The target is a KTSC domain-containing protein from Solirubrobacter, or possibly one domain of it, and its residues are written without a prefix.

Target sequence: MTTSTTSTRELAHRRNDGLDIRLLWDAETDRVRVALHDAKTGEGFEVEVGPGERALDVFHHPFAYAAFRDAARKRSREYAGAA

Starting antibody Fv, with heavy (H:) and light (L:) chains each numbered sequentially: VH: QVQLVESGPGRVKPSQTLSLTCTVSGDSIEENIFQYNWIRQPAGKELEWIGRILPTGVTRYNPSLKSRVTISVDRSKNEFSLTLNSVTAADTAVYFCGRGEIRRSIAYWGQGTLVTVSS VL: AIQMTQSPSTLSASVGDRVTITCRASQDIDDRLAWYQQKPGKAPKLLIYDASFLQSGVPTRFSGSGSGTEFTLTISSLQPDDFASYYCQQNYRYRTFGRGTKVEIK

Predicted structure:
């Protein structure tokens, strides 16, 4: 049997005001992420859907979830450095 | 608001094929974030997951049943179906259909239908 | 395949008791664990998903904890409506249910 080089499936896709936003699912690992690309700046990011989070909520609010991830990551680095 | 209802014959003879349909109402089988499941429970026994299908038709089956199971979806009828081949008395159970969201568990269940395998 | 070992199989308790049910996975499943309640003749009802997150509409006396291989469902103060069977379910790649815990009136 020939398999694809990727197990990632696109579950949803939307474009808005130059933003290209995709909801991606790896069916083998059951990991879900939102990939955002800003055509105006050429920049982008990915946010993984975490425990307790709904995939569609992250898909519709990627900036809010990305900001939450950044704030949580910053606090973890500060406390880990102090330990 | 989302409802799932199992339908099919209540009795199947040994060695024959069990066929069930789950009709979904209150939402359409379209969004790829939803998975459509079959689960069964023999009287007084544990729940057993049979498999699931995506709206795209992609399936995954319980390895212990995989050789006998087919799950299909008909988006135009808003239904998904179970076929279990070569049944025996051990396949007597209440059969449930259910819907789960990706990364979530099965939040919507049908009320179940008893299928008895007997001569 | 991932096996789920649930204990105890039967538990006798009184209204107001703190009830604890455990579930052990045969391999690390991270937080991919759900808890269901089932009453006789009824479909299971989802209580907890992702090990510790309460499903909408479920009373706050229910809570879940654990990760990896050891998981716990707790009912902080048992109510008459809570006499039922409880099942854990892993969904790491397939779905495997525990054998259930029947909570009976003492």
């Amino acid at each position: 049997m020939t398999t694809s080089t990727t197990s990632t499936r696109e579950l949803a896709h939307r474009r808005n005001d130059g933003l290209d936003i995709r909801l991606l699912w790896d069916a083998e690992t059951d990991r879900v992420r939102v990939a955002l690309h800003d055509a105006k700046t050429g920049e982008g990011f990915e946010v993984e859907v975490g425990p307790g989070e709904r995939a569609l909520d992250v898909f519709h609010h990627p900036f809010a979830y990305a900001a939450f991830r950044d704030a949580a990551r910053k606090r973890s680095r500060e406390y880990a450095g102090a330990a | 608001q989302v409802q799932l209802v199992e339908s099919g014959p209540g009795r199947v003879k040994p060695s024959q094929t069990l066929s069930l349909t789950c009709t979904v109402s209150g939402d359409s089988i379209e969004e790829n974030i939803f998975q459509y499941n079959w689960i069964r429970q023999p009287a007084g026994k544990e729940l057993e997951w049979i498999g699931r299908i995506l709206p795209t038709g992609v399936t995954r089956y319980n390895p212990s049943l995989k050789s006998r199971v087919t799950i299909s979806v008909d988006r135009s009828k808003n239904e998904f179906s179970l076929t279990l081949n070569s049944v025996t008395a051990a396949d007597t159970a209440v059969y449930f259909c259910g819907r789960g969201e990706i990364r979530r568990s099965i939040a919507y269940w049908g009320q179940g239908t008893l299928v008895t395998v007997s001569s | 395949a991932i096996q789920m070992t649930q204990s105890p199989s039967t538990l006798s308790a009184s209204v107001g008791d703190r009830v604890t049910i455990t579930c052990r996975a045969s391999q690390d499943i991270d937080d991919r664990l759900a808890w269901y309640q089932q009453k006789p003749g009824k479909a299971p009802k989802l209580l907890i998903y992702d090990a510790s997150f309460l499903q909408s509409g479920v009373p706050t006396r229910f809570s879940g904890s654990g990760s990896g291989t050891e998981f716990t469902l707790t009912i902080s103060s048992l109510q008459p409506d809570d006499f039922a069977s409880y099942y854990c379910q892993q969904n790491y790649r397939y779905r495997t249910f525990g054998r259930g815990t029947k909570v009976e009136i003492k």

All structures and binding effects described here are computed, not measured.

The first candidate carries H:E101D and L:R32K. Put simply, these substitutions are predicted to make the binder stick to the target far less tightly. In the starting design, H:Glu101 in CDR-H3 forms a salt bridge with Arg54, and L:Arg32 in CDR-L1 forms one with Asp30. Both charges survive, but aspartate has a shorter reach and lysine lacks arginine's broad guanidinium group. The candidate cannot be placed reliably on the target, so disruption of the bridges is only an inference.

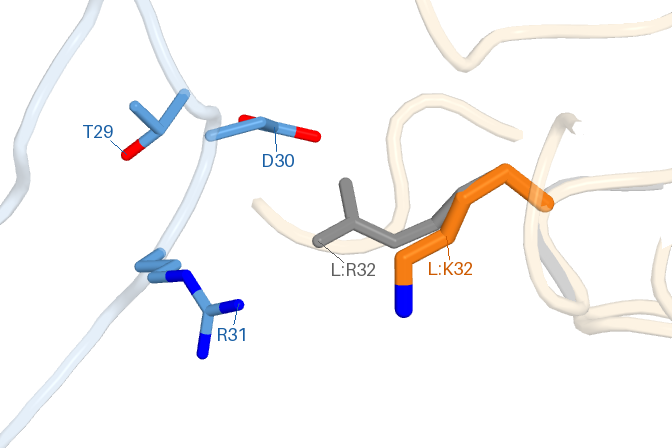
L:R32K near Thr29, Asp30 and Arg31, overlaid on the earlier pose, with the old side chain gray, the new one orange and target residues blue. In every panel, a dashed line is a polar contact in that particular model; some don't hold up in repeat predictions, and the text doesn't count them.

With H:I33M and H:R104W, the predicted hold on the target loosens greatly. H:Ile33 in CDR-H1 normally rests against Leu56, and H:Arg104 in CDR-H3 lies along Arg54 despite their like charges. Tryptophan removes that repulsion but adds a bulky ring, while methionine is more flexible than isoleucine. No dependable binding arrangement emerges to show which matters.

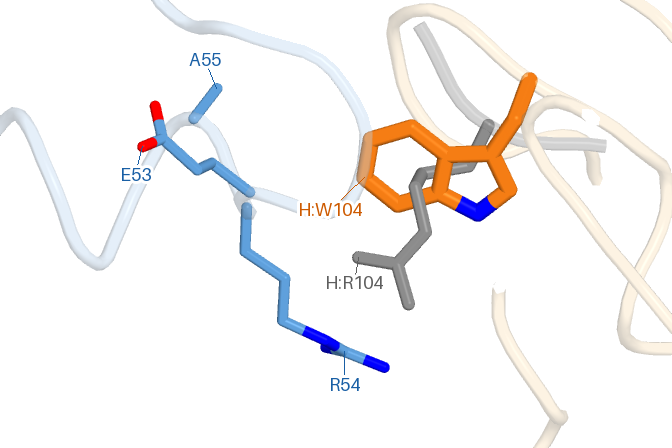
H:R104W overlaid on the earlier pose, near Glu53, Arg54 and Ala55.

If the binder is given H:N32T and H:E101V, it will likely bind much worse. H:Asn32 in CDR-H1 originally contacts Leu11, but the new contacts are too uncertain to describe. Valine cannot form a salt bridge with Arg54, which is a plausible cost, although threonine may also contribute. The starting sequence remains the working design.

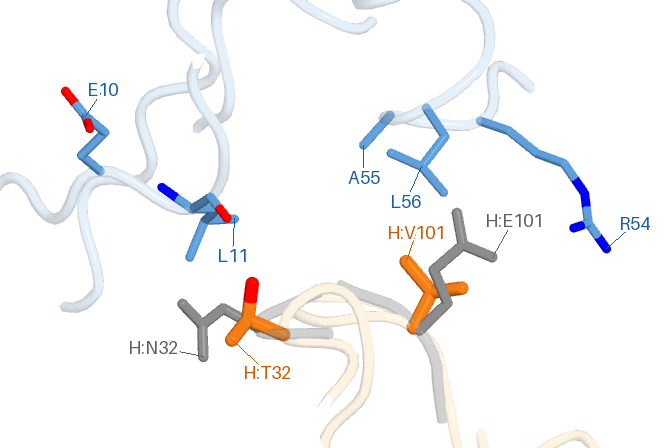
H:N32T and H:E101V overlaid on the earlier pose, near Leu11, Arg54 and Leu56.

Next come H:Y36W and L:D31Q: a better binder, by prediction. Neither aromatic residue at H:36 in CDR-H1 makes lasting contact with the target, and L:Gln31 in CDR-L1 sits against Pro51 as the aspartate does. Elsewhere, the backbone of H:Arg103 gains a hydrogen bond to Asp30. The benefit may therefore be indirect, through the positioning of CDR-H3. Both substitutions enter the working design.

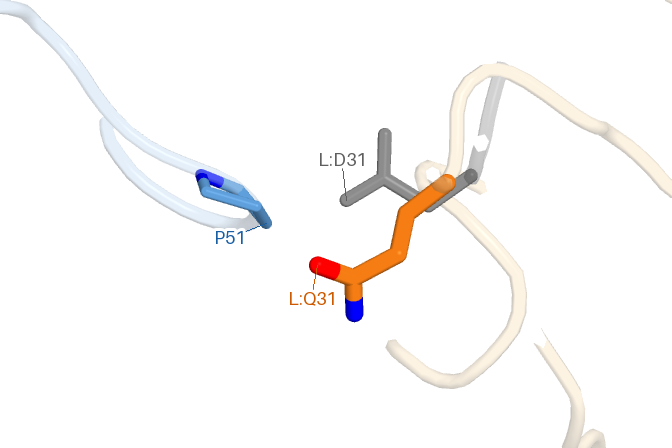
L:D31Q beside Pro51.

With H:R60K and H:I102V applied, binding is predicted to be enhanced. H:Val102 in CDR-H3 is smaller than isoleucine yet reaches the same hydrophobic group of Leu11, Trp25 and Val32. In CDR-H2, H:Arg60 bonds to the Ala27 backbone and pairs with Glu28, whereas lysine only grazes them. L:Arg93 also loses its salt bridge to Glu28, and L:Arg32 no longer lies against Asp30. These losses do not explain the gain, but they suggest that the Glu28 bridges are dispensable. Both substitutions are kept.

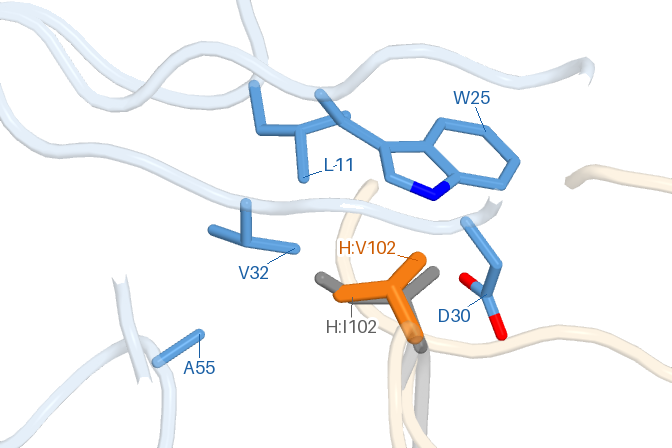
H:I102V among Leu11, Trp25 and Val32.

Put simply, L:D50A with L:Y92I is expected to make the binder stick less tightly. L:Asp50 in CDR-L2 lies against Pro51 and hydrogen-bonds to the Gly52 backbone, and alanine does neither. Position L:92 in CDR-L3 merely trades a faint contact with Thr29 for one with Glu28. New contacts form elsewhere, including a bond from L:Arg32 to the Thr29 backbone, but losing the grip on the Pro51 loop probably outweighs them.

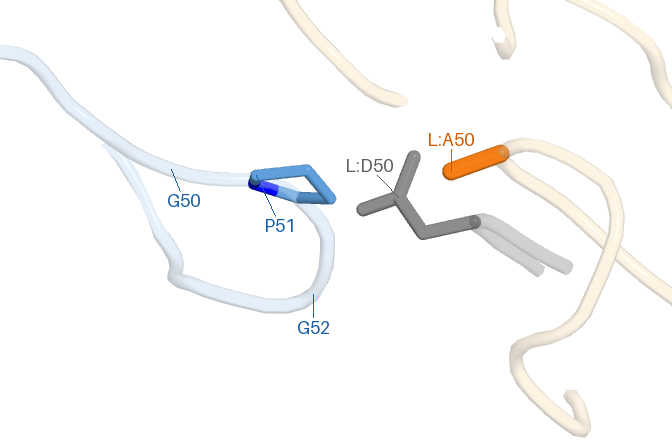
L:D50A beside Gly50, Pro51 and Gly52.

With H:I33F and L:F53Y, the modelled hold loosens. H:Phe33 keeps the contact with Leu56 and extends to Leu11 and Leu23, while L:Tyr53 in CDR-L2 covers Pro51 and Gly52 just as phenylalanine does. The contacts do not account for the decline. Touching more hydrophobic surface does not guarantee a better fit, and the working design stands.

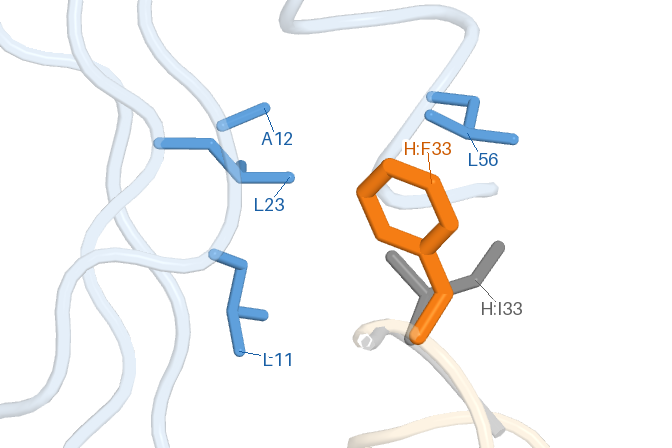
H:I33F among Leu11, Leu23 and Leu56.

If the binder is given H:K60S, H:R103L, L:Y92K and L:R95K, it will likely bind far worse. H:Leu103 in CDR-H3 nestles against Asp30, Val32 and Val49, but the backbone hydrogen bond to Asp30 disappears. The other changes affect marginal contacts: H:Ser60 and L:Lys95 lose touch with the target, and L:Lys92 brushes Asp30 instead of Thr29. The missing bond is a reasonable suspect, since a side-chain change can shift the backbone that carries it, but its effect is not isolated.

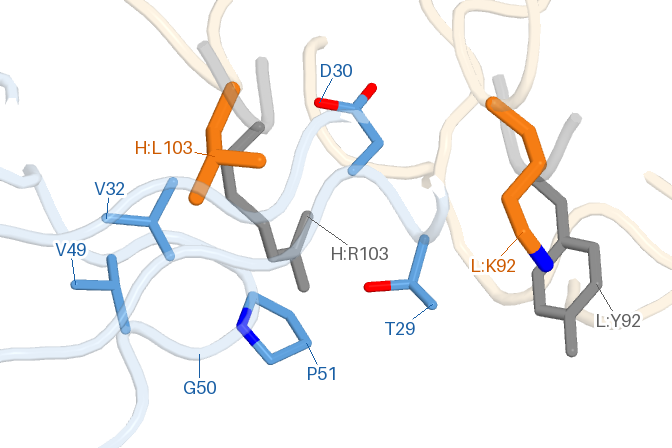
H:R103L and L:Y92K near Thr29, Asp30, Val32 and Val49.

The next candidate pairs L:R32G with L:D50N: a worse binder in the prediction. L:Arg32 bonds to the Asp30 backbone, though it sits near the similarly charged Arg31. Glycine gives up the bond along with the repulsion. L:Asn50 stays against Pro51 but moves its hydrogen bond from the backbone of Gly52 to that of Pro51, and L:Tyr49 loses contact with Gly52. Heavy-chain gains, including a salt bridge from H:Lys60 to Glu28, apparently fail to compensate.

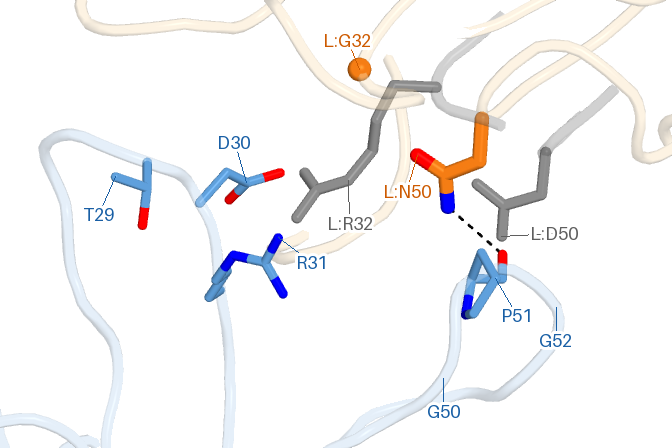
L:D50N and L:R32G near Asp30, Arg31, Pro51 and Gly52.

With H:R103N and H:R104I applied, binding is presumably much reduced. H:Asn103 bonds to the Glu53 backbone, and the link to Asp30 is lost. H:Ile104 rests against Arg54 without any charge conflict. As with tryptophan at this position, removing the repulsion brings no net benefit, which suggests that one or both arginines supply something more valuable.

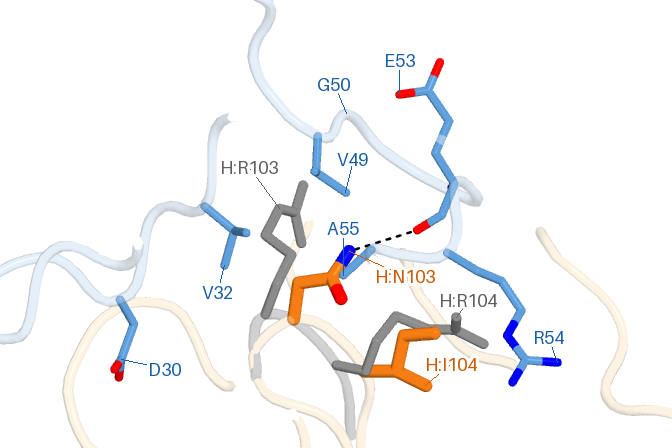
H:R103N and H:R104I near Asp30, Glu53 and Arg54.

Put simply, the combination of H:N32Y, L:Q31K, L:R32K and L:Y92S is predicted to make the binder stick far less tightly. H:Tyr32 still meets Leu11, but L:Lys31 leaves Pro51, L:Lys32 bonds to the backbone of Thr29 instead of Asp30, and L:Ser92 no longer reaches the target. The disturbance spreads. H:Val102 loses Val32, L:Asp50 loses its contact with Pro51, and H:Arg103 lies against Asp30 without its backbone bond. The damage may thus reflect a shift of the whole interface.

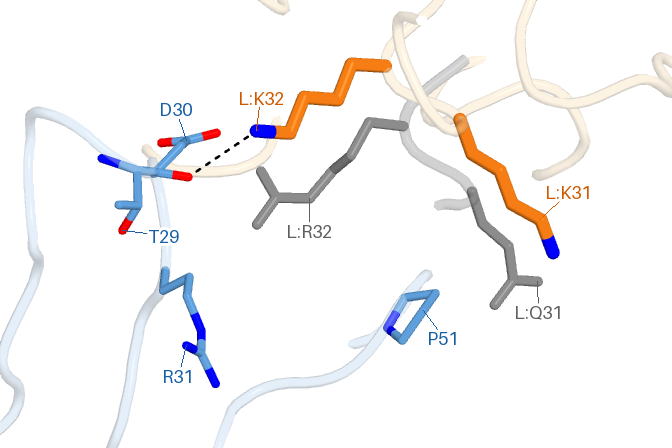
L:R32K and L:Q31K near Thr29, Asp30, Arg31 and Pro51.

With H:E30S, H:G100N, L:Q31D and L:Y49L, the predicted hold tightens. Neither H:30 in CDR-H1 nor H:100 in CDR-H3 engages the target steadily, before or after. L:31 returns to aspartate and stays on Pro51, while the framework residue L:Leu49 gives up tyrosine's contact with Gly52. H:Arg104 now bonds to the Gly52 backbone and lies along Arg54, and L:Arg32 adds a bond to the Thr29 backbone. The smaller leucine may make room for H:Arg104, although no substitution can be credited alone. All four pass into the working design.

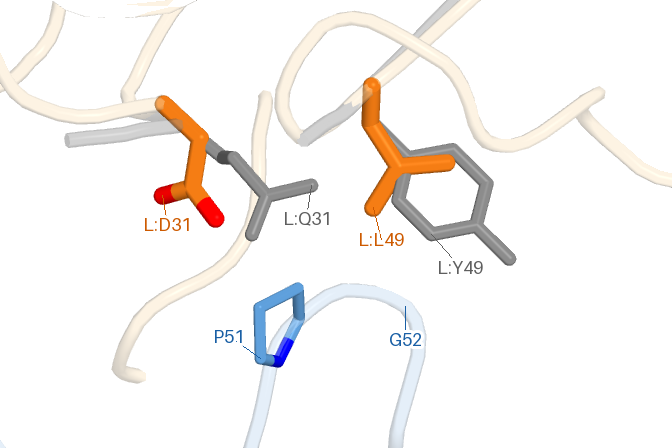
L:Q31D and L:Y49L beside Pro51 and Gly52.

If the binder is given H:L54Y and H:R104D, it will likely bind much worse. H:Tyr54 in CDR-H2 preserves leucine's contact with Trp25. Aspartate at H:104 might seem a natural partner for Arg54, yet it only skims Glu53 and forfeits arginine's bonds to the Gly52 and Glu53 backbone. Backbone oxygens need a hydrogen-bond donor, which aspartate's side chain lacks. Bonds from H:Arg103 to Asp30 and from L:Arg32 to Thr29 and Asp30 also vanish, and new contacts, such as a salt bridge from H:Arg52 to Asp30, do not appear to make up for them.

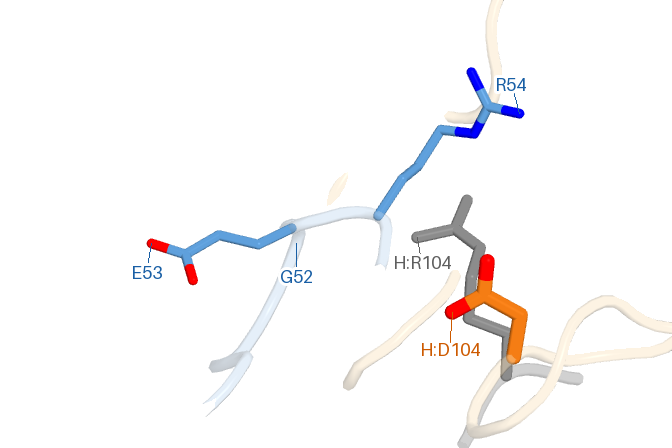
H:R104D near Gly52, Glu53 and Arg54.

Another candidate combines H:T56V, H:E101G, H:V102A and L:R32K: a far worse binder, as computed. H:Thr56 in CDR-H2 only brushes Arg9, but the other positions are central. Glycine cannot pair with Arg54, alanine offers little to Leu11, Trp25 and Val32, and lysine is unlikely to reproduce arginine's network with Thr29 and Asp30. These explanations remain tentative because the modelled complex is unreliable.

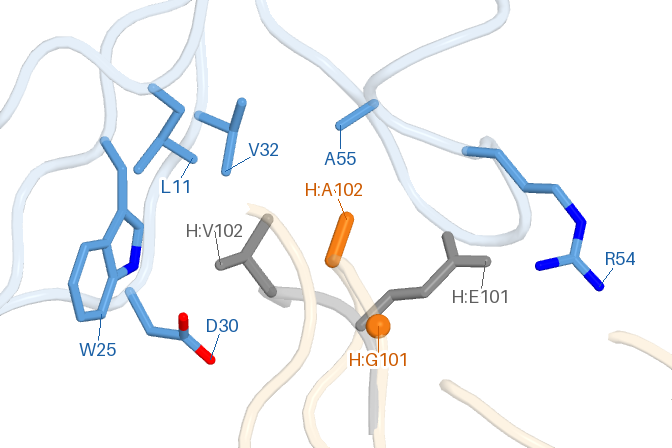
H:V102A and H:E101G overlaid on the earlier pose, near Leu11, Trp25, Val32 and Arg54.

With H:N32A and H:Q35L applied, binding is presumably maintained at about the same level. H:Ala32 still touches Leu11 but loses asparagine's hydrogen bond to its backbone. Nearby in CDR-H1, H:Leu35 settles against Trp25, which glutamine hardly reaches, and H:Lys60 gains a bond to the Ala27 backbone. These changes may cancel, or each may matter little. Neither substitution is kept.

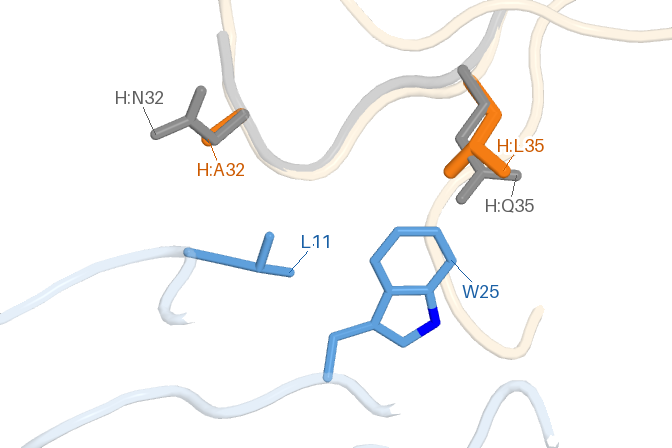
H:N32A and H:Q35L beside Leu11 and Trp25.

Put simply, L:N91H with L:Y92K is expected to leave the binder sticking about as tightly as before. Histidine at L:91 grazes Asp30 as asparagine does, and neither residue at L:92 holds a contact. This part of CDR-L3 seems peripheral, and the working design is unchanged.

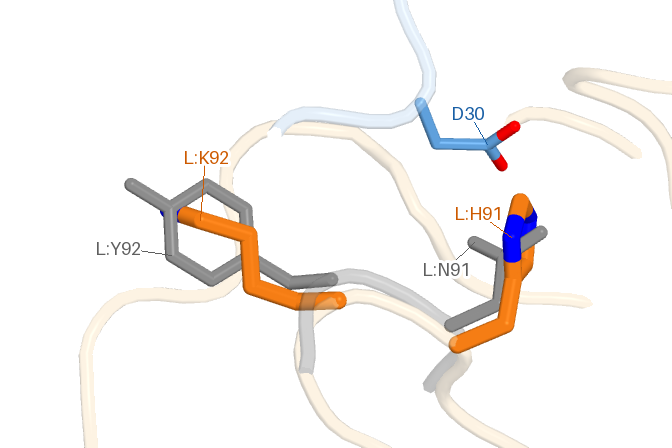
L:N91H and L:Y92K near Asp30.

The best design overall is the one produced by H:E30S, H:G100N, L:Q31D and L:Y49L. It differs from the start by H:E30S, H:Y36W, H:R60K, H:G100N, H:I102V and L:Y49L. It is predicted to bind far better than the starting design, and its interface is modelled with confidence.

Final sequence: VH: QVQLVESGPGRVKPSQTLSLTCTVSGDSISENIFQWNWIRQPAGKELEWIGRILPTGVTKYNPSLKSRVTISVDRSKNEFSLTLNSVTAADTAVYFCGRNEVRRSIAYWGQGTLVTVSS VL: AIQMTQSPSTLSASVGDRVTITCRASQDIDDRLAWYQQKPGKAPKLLILDASFLQSGVPTRFSGSGSGTEFTLTISSLQPDDFASYYCQQNYRYRTFGRGTKVEIK

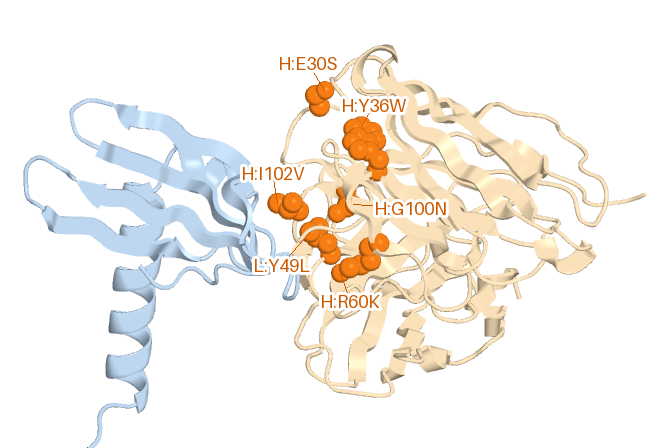
The final complex, with the target pale blue, the binder pale orange and side chains that differ from the start as orange spheres.

For this target, the predictions favor an interface centered on CDR-H3. They favor glutamate at H:101 to reach Arg54, and a branched hydrophobic residue at H:102, valine in the best design, against Leu11, Trp25 and Val32. Arginine is preferred at H:103, whose backbone bonds to Asp30, and at H:104, which bonds to the Gly52 and Glu53 backbone. H:Ile33 and H:Leu54 add aliphatic contacts with Leu56 and Trp25.

On the light chain, the predictions favor arginine at L:32 for Thr29 and Asp30. The Pro51 and Gly52 loop is served by aspartate at L:50, phenylalanine at L:53, and aspartate or glutamine at L:31. Positions H:32, H:35, L:91 and L:92 tolerate at least some change, and the salt bridges to Glu28 appear optional.

The predictions argue against shortening or neutralizing H:Glu101, replacing L:Arg32 even with lysine, exchanging H:Ile33 for methionine or phenylalanine, and removing H:Arg104 merely because it lies near another arginine. Since every candidate changes several residues, these preferences are inferred from combinations. Together they favor preserving the hydrophobic contacts and the hydrogen bonds to the target's backbone while varying the residues around them.